# Mutations in a nanobody directed at the iron donor protein CyaY

A binder to this site on CyaY, from an Acidobacteriota bacterium, faces a mixed chemical surface. Aspartates and glutamates, which are costly to strip of water, lie alongside a histidine, valines and a loop bearing leucine and proline. The binder, a nanobody, has to accommodate both kinds of chemistry.

Target sequence: MDISEFQQRASDLFEQLQDGLDRYQDDLDYEFGHAKLVIHALTKPDVYVVNTQQAAFQMWMAGQAKAWHFDWDEQREDWYDAKNKIGIHEALSTCLSQLCGKAITL

Starting nanobody: QVQLVESGGGLVQAGGSLRLSCAASGFTFSGKRTAWYRQAPGKEREWVAAILPRGGTTKYADSVKGRFTISRDNAKNTVYLQMNSLKPEDTAVYYCYVYIGEFYWGQGTQVTVSA

All structures and binding effects described here come from computation, not experiment. Residues are numbered sequentially along each chain, without an antibody numbering scheme. Each design mutates the template, meaning the best nanobody so far.

## L52Y and P53H

The CDR2 mutations L52Y and P53H leave predicted binding essentially unchanged. Tyr52 keeps the leucine's contact with target Asp29, adds Leu28 and Leu42, and hydrogen-bonds to the Gln25 backbone. His53 gains a backbone hydrogen bond to target Asp29 but packs less widely than proline. Binder Arg54 loses its bonds to target Asp29 and Tyr30, which may cancel the gains. Neither mutation is kept.

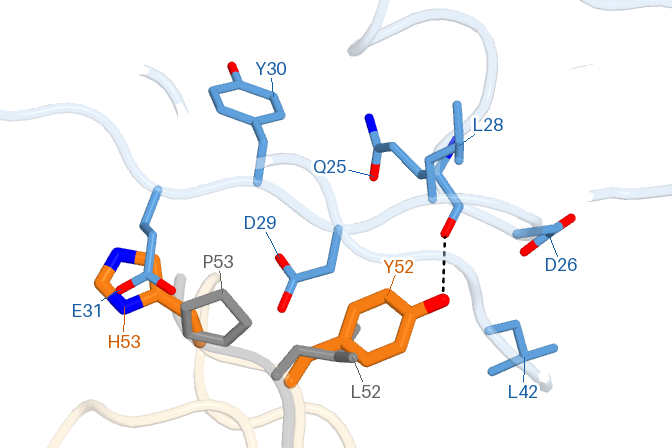
L52Y and P53H near target Gln25, Asp29, Tyr30 and Leu42, with old side chains gray, new ones orange and target residues blue. Here and below, any dashes link polar atoms that lie close in one sampled model; the description keeps to bonds found in a majority of the models.

## T57R

T57R, in CDR2, is predicted to improve binding. Threonine has no steady partner, whereas Arg57 forms a salt bridge with target Asp29 and a hydrogen bond to Gln25. A long cationic side chain plausibly suits this acidic patch, outweighing the lost contact between binder Pro53 and target Glu31. T57R enters the template.

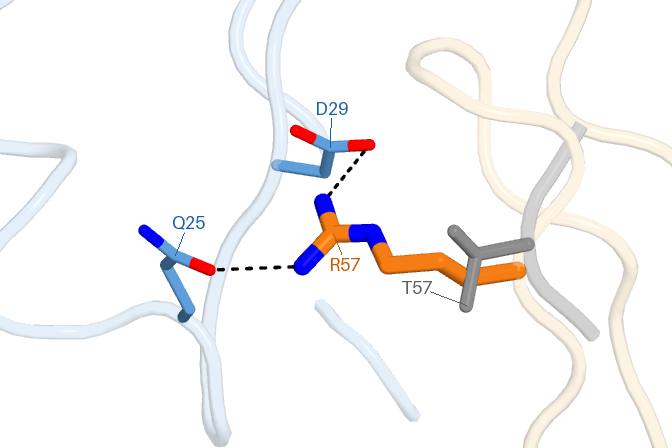
T57R beside target Gln25 and Asp29.

## R33L and P53S

Together, R33L in CDR1 and P53S in CDR2 are computed to be favorable. Leu33 gives up the arginine's hydrogen bonds to the target backbone at Ala41 and Leu42, but still rests on His40, adds packing against Asp29 and bonds through its backbone to Glu31. Where proline only packs, Ser53 hydrogen-bonds to target Asp29 and the Tyr30 backbone.

Serine has a backbone NH and a hydroxyl, both absent from proline, so the pair may fit this target strand better. Their separate shares are unknown, and both are carried forward.

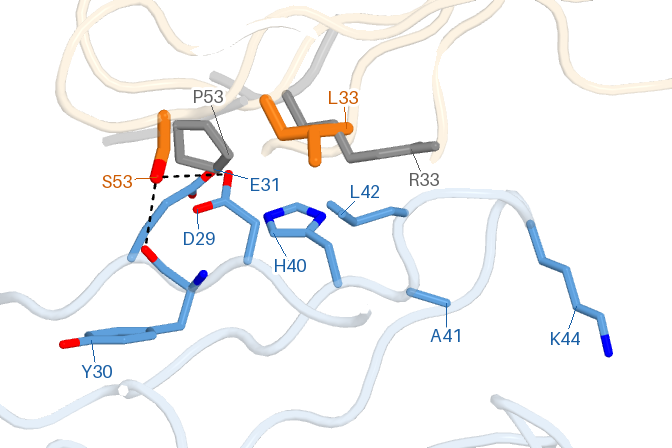
R33L and P53S with target Asp29, Tyr30, Glu31 and His40.

## G31D and F103K

Predicted binding is reduced by G31D in CDR1 with F103K in CDR3. Asp31, like glycine, only grazes target Glu31, but brings a like charge near it. Lys103 forms a salt bridge with target Asp46 and bonds to the Pro45 backbone, while losing the phenylalanine's contact with Val47. Either repulsion or lost packing could be responsible. The template stands.

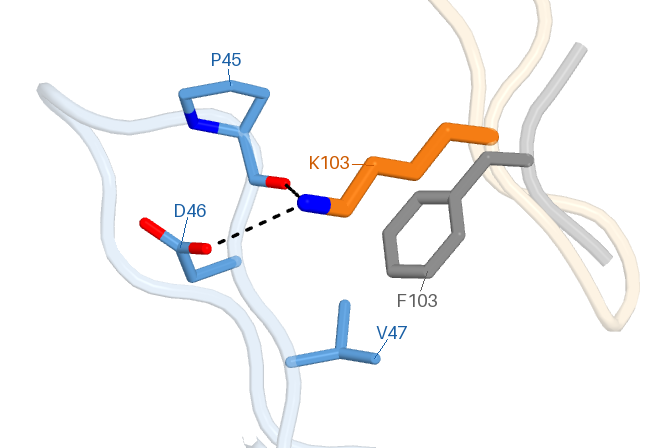
F103K beside target Pro45, Asp46 and Val47.

## L33S

L33S is predicted to weaken binding greatly and is discarded. Ser33 retains the contacts with target His40 and Glu31, but hydrogen-bonds to Asp29 where leucine packs against it. This suggests that nonpolar bulk is worth more here than another polar bond, even beside a carboxylate.

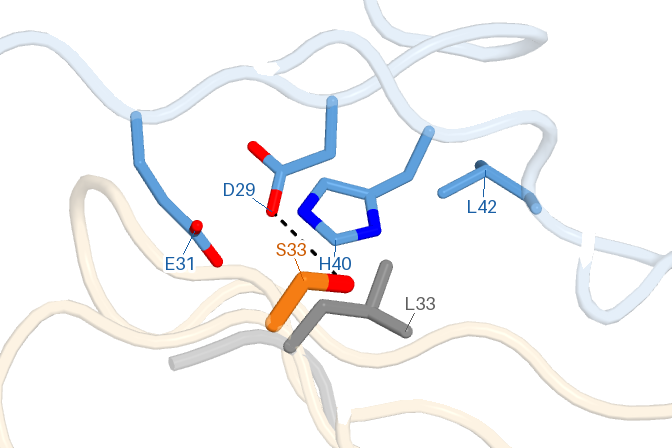
L33S among target Asp29, Glu31, His40 and Leu42.

## R54E and Y97R

Combining R54E in CDR2 with Y97R in CDR3 gives a design far inferior by the score. In the template, Arg54 pairs with target Asp22 and engages Tyr30, while Tyr97 lies against target Pro45. The mutant cannot be placed reliably, so its contacts are unknown. Repulsion from target Asp22 and loss of the aromatic ring are both plausible causes. Neither mutation is retained.

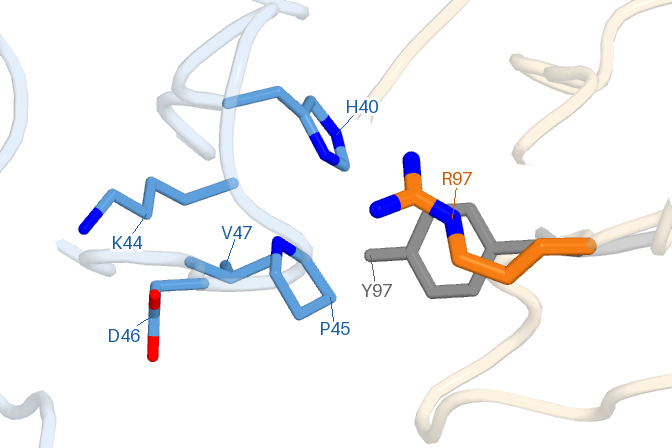
Y97R with target His40, Lys44, Pro45, Asp46 and Val47.

## G101S

With G101S in CDR3, predicted binding is about the same. Glycine scarcely reaches target Lys36, whereas serine hydrogen-bonds to it. Such a bond may simply replace those that both groups make with water. The template keeps Gly101.

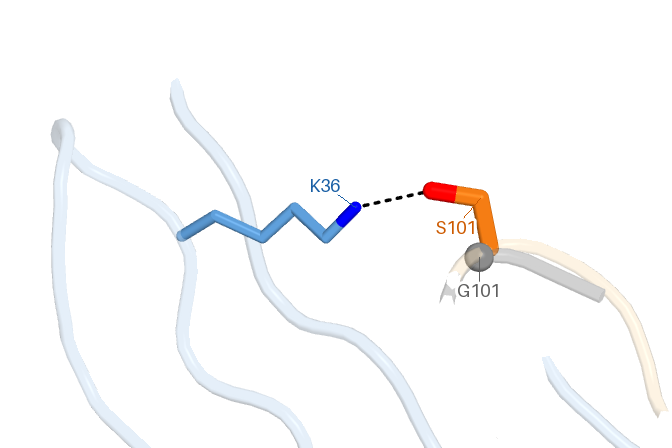
G101S next to target Lys36.

## G31P and A50G

G31P in CDR1 and A50G in CDR2 are together predicted to impair binding. Pro31 loses the glycine's marginal contact with target Glu31, and position 50 has no stable target contact either way. The contacts do not explain the result, though altered backbone flexibility might. Both mutations are dropped.

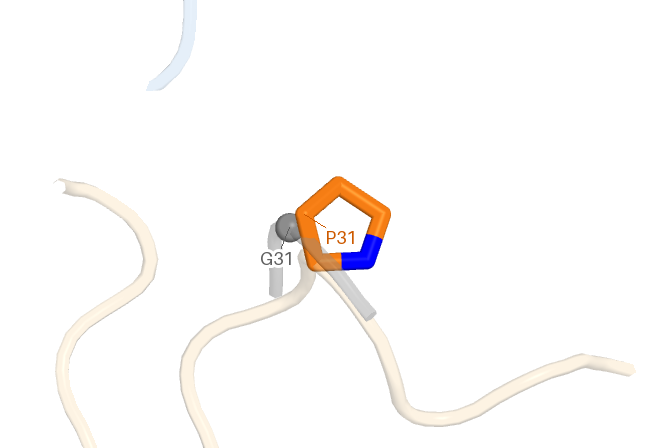
G31P, with no target residue close enough to be drawn.

## Y97F and Y99W

The CDR3 pair Y97F and Y99W is computed to be strongly unfavorable. Phe97 still lies against target Pro45. Trp99 keeps target Val38, His40 and Val47 but misses Val49, and binder Leu33 loses its backbone bond to target Glu31. The larger indole may shift the binder, although the missing hydroxyl at 97 could also matter. The template is retained.

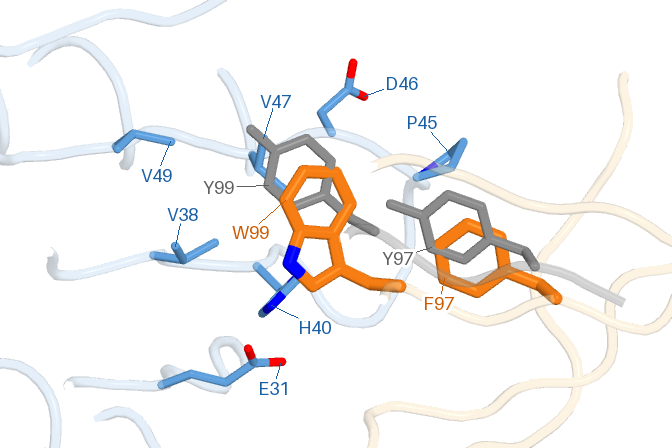
Y97F and Y99W with target Val38, His40, Pro45, Val47 and Val49.

## Y99L

Y99L sharply reduces predicted binding and is not adopted. Tyr99 spans target Val38, His40, Val47 and Val49, whereas the leucine variant yields no dependable model of the complex. Hydrophobicity alone seems insufficient for this patch, which may call for a broad, flat ring.

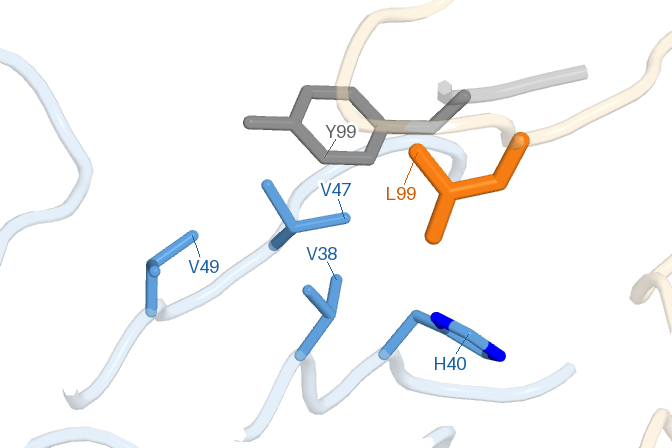
Y99L with target Val38, His40, Val47 and Val49.

## S53G and Y97L

A large loss of predicted binding follows S53G with Y97L. Gly53 keeps the backbone bond to target Asp29 but loses the serine's other bonds to Asp29 and Tyr30 and its contact with Glu31. Leu97 still touches target Pro45. Binder Leu33 also loses its bond to target Glu31, and binder Tyr99 its contact with target Val49, suggesting a wider loosening that cannot be assigned to either mutation. Neither is kept.

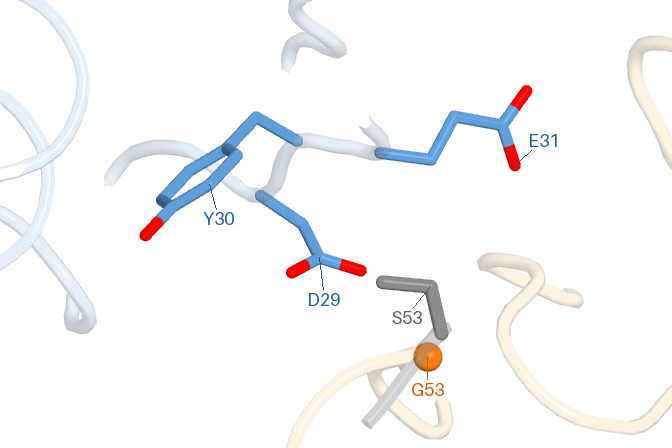
S53G beside target Asp29, Tyr30 and Glu31.

## L33I

By the score, L33I is far inferior to the template, which stays. Isoleucine retains packing against target His40 but loses Asp29 and the backbone bond to Glu31, and binder Tyr99 parts from target Val49. Because the two residues are isomers, shape is the likely cause: isoleucine branches closer to the backbone.

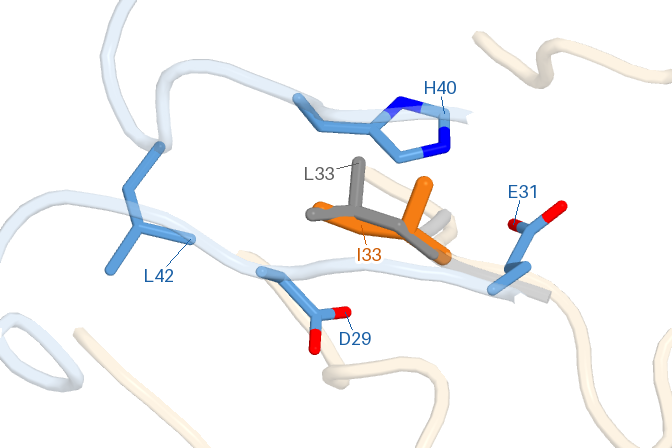
L33I among target Asp29, Glu31, His40 and Leu42.

## Y99D

Y99D is predicted to impair binding severely and is set aside. No reliable arrangement of the complex emerges. A short carboxylate is presumably a poor substitute for a ring covering target His40 and the nearby valines, especially on an already acidic protein.

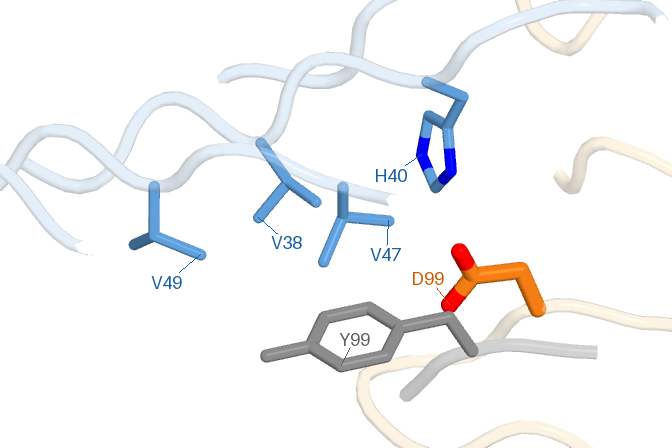
Y99D with target Val38, His40, Val47 and Val49.

## Y99P

Predicted binding is much reduced with Y99P. Proline touches target His40 but abandons Val38, Val47 and Val49, and it may also distort the CDR3 backbone. A new hydrogen bond from binder Tyr97 to the target Pro45 backbone apparently cannot compensate. Tyr99 stays.

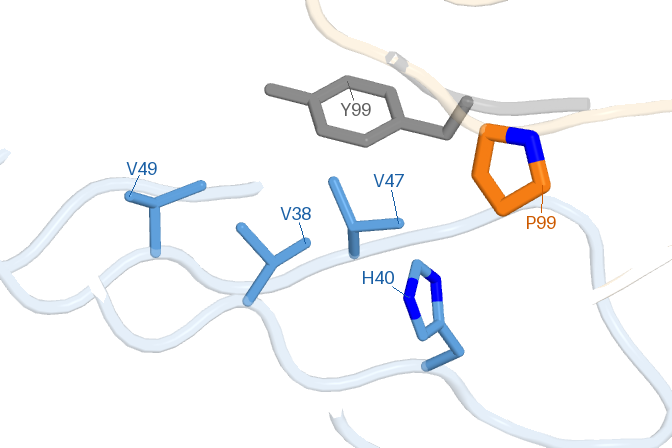
Y99P near target Val38, His40, Val47 and Val49.

## Y97K

Y97K is computed to be highly unfavorable and is not carried forward. Lysine still packs against target Pro45, and only the contact between binder Ser53 and target Glu31 disappears. These differences hardly explain so large an effect, though a flexible, charged chain may cover proline less well than an aromatic face does.

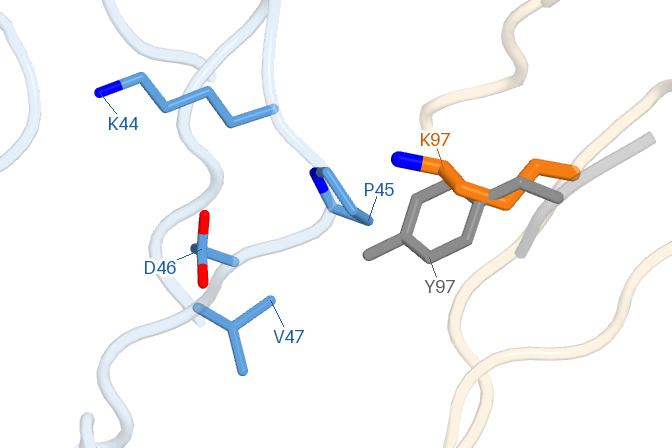
Y97K beside target Lys44, Pro45, Asp46 and Val47.

## L33A and G101W

L33A with G101W is predicted to weaken binding substantially. Ala33 keeps only target His40, losing Asp29 and Glu31. Trp101 reaches target Val49, Ala62 and Gly63, well beyond the glycine's faint contact with Lys36, and new polar bonds appear elsewhere, but binder Tyr99 loses target Val38. The result agrees with the other replacements of Leu33, although tryptophan may contribute. Both mutations are discarded.

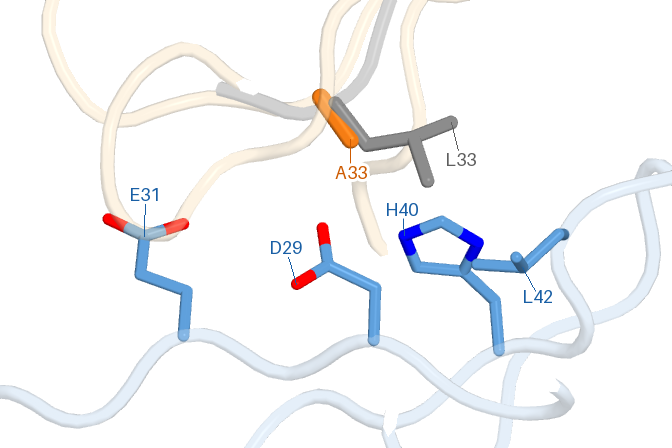
L33A among target Asp29, Glu31, His40 and Leu42.

## Y99I and F103V

The design carrying Y99I and F103V is greatly inferior by the score. Smaller, branched side chains replace the rings that cover the target's valine patch and Pro45 loop. The complex is too uncertain to assign new contacts, but lost coverage is a reasonable guess. The template is unchanged.

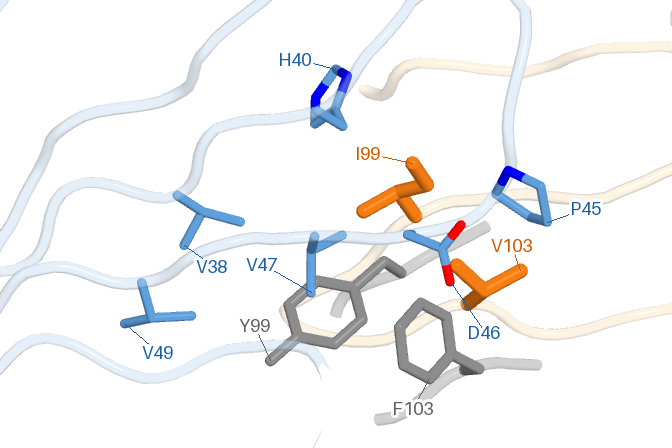
Y99I and F103V with target Val38, His40, Pro45, Asp46, Val47 and Val49.

## T34V and F103N

T34V in CDR1 and F103N in CDR3 are jointly predicted to strengthen binding. Asn103 trades the phenylalanine's packing against target Pro45, Asp46 and Val47 for a hydrogen bond to the Pro45 backbone. Binder Trp47 gains contact with target Leu42, while binder Ser53 loses target Glu31.

Neither threonine nor valine at 34 steadily touches the target, so any effect there is probably internal to the nanobody. The contributions cannot be separated, and both mutations join the template.

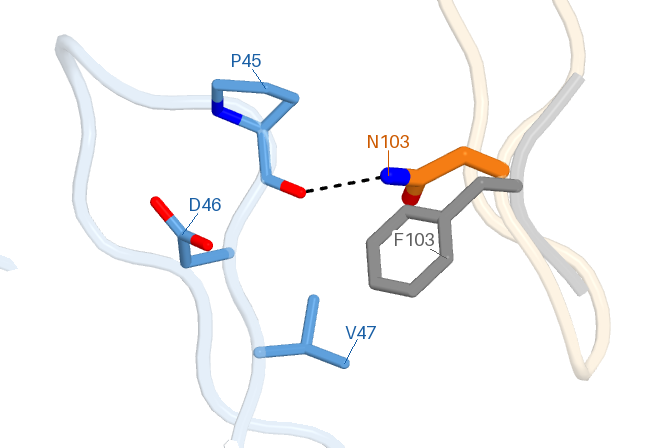
F103N beside target Pro45, Asp46 and Val47.

## S53V and R57L

S53V and R57L, both in CDR2, reduce predicted binding. Val53 keeps the backbone bond to target Asp29 but replaces the serine's other hydrogen bonds with packing against Asp29 and Glu31. Leu57 merely brushes target Gln25, to which arginine hydrogen-bonds. Binder Leu33 also loses its bond to target Glu31, and binder Tyr99 its contact with target Val49. This polar region seems to prefer hydrogen-bond donors. Neither mutation is kept.

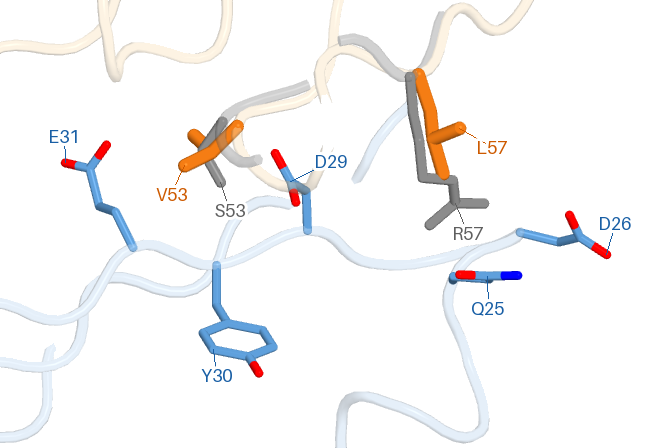
S53V and R57L with target Gln25, Asp26, Asp29, Tyr30 and Glu31.

## The final design: R33L, T34V, P53S, T57R and F103N

The best design overall carries these five mutations. Its predicted binding is greatly improved over the starting nanobody, and its interface is modelled with confidence.

Final sequence: QVQLVESGGGLVQAGGSLRLSCAASGFTFSGKLVAWYRQAPGKEREWVAAILSRGGRTKYADSVKGRFTISRDNAKNTVYLQMNSLKPEDTAVYYCYVYIGENYWGQGTQVTVSA

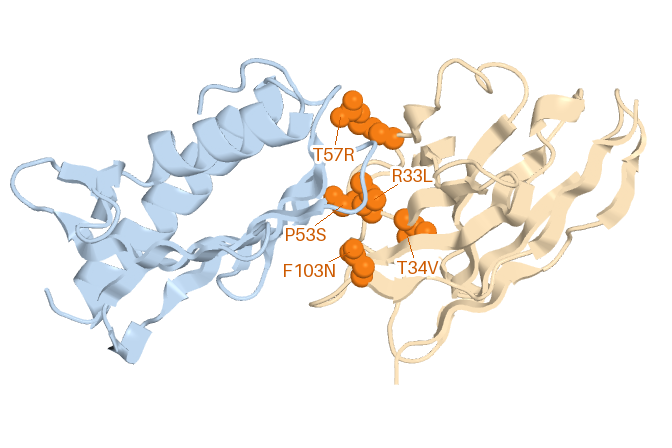
The final complex, with the target pale blue, the binder pale orange and the side chains that differ from the start as orange spheres.

## What the predictions favor at this site

Along the target's acidic stretch, the predictions favor cations and hydrogen-bond donors in CDR2. Binder Arg54 and Lys59 pair with target Asp22 and Asp26, respectively, binder Arg57 bonds to target Gln25, and the small, polar binder Ser53 engages target Asp29 and Tyr30. At binder position 33 they favor leucine, whose shape lets it rest on both target Asp29 and His40.

Over the target's His40 and valine patch, they favor tyrosine at binder position 99, where every design with a replacement fares far worse. Binder Tyr37, Trp47, Tyr97 and Trp105 supply aromatic surfaces for the target loop from Leu42 to Pro45, while position 103 can carry a neutral amide that bonds to that loop's backbone.

The predictions argue against shrinking or rebranching Leu33, replacing Tyr99, putting a positive charge at 97, and stripping donors from CDR2. They also suggest that a new hydrogen bond or salt bridge is no assurance of a gain when well-fitted packing is lost in exchange.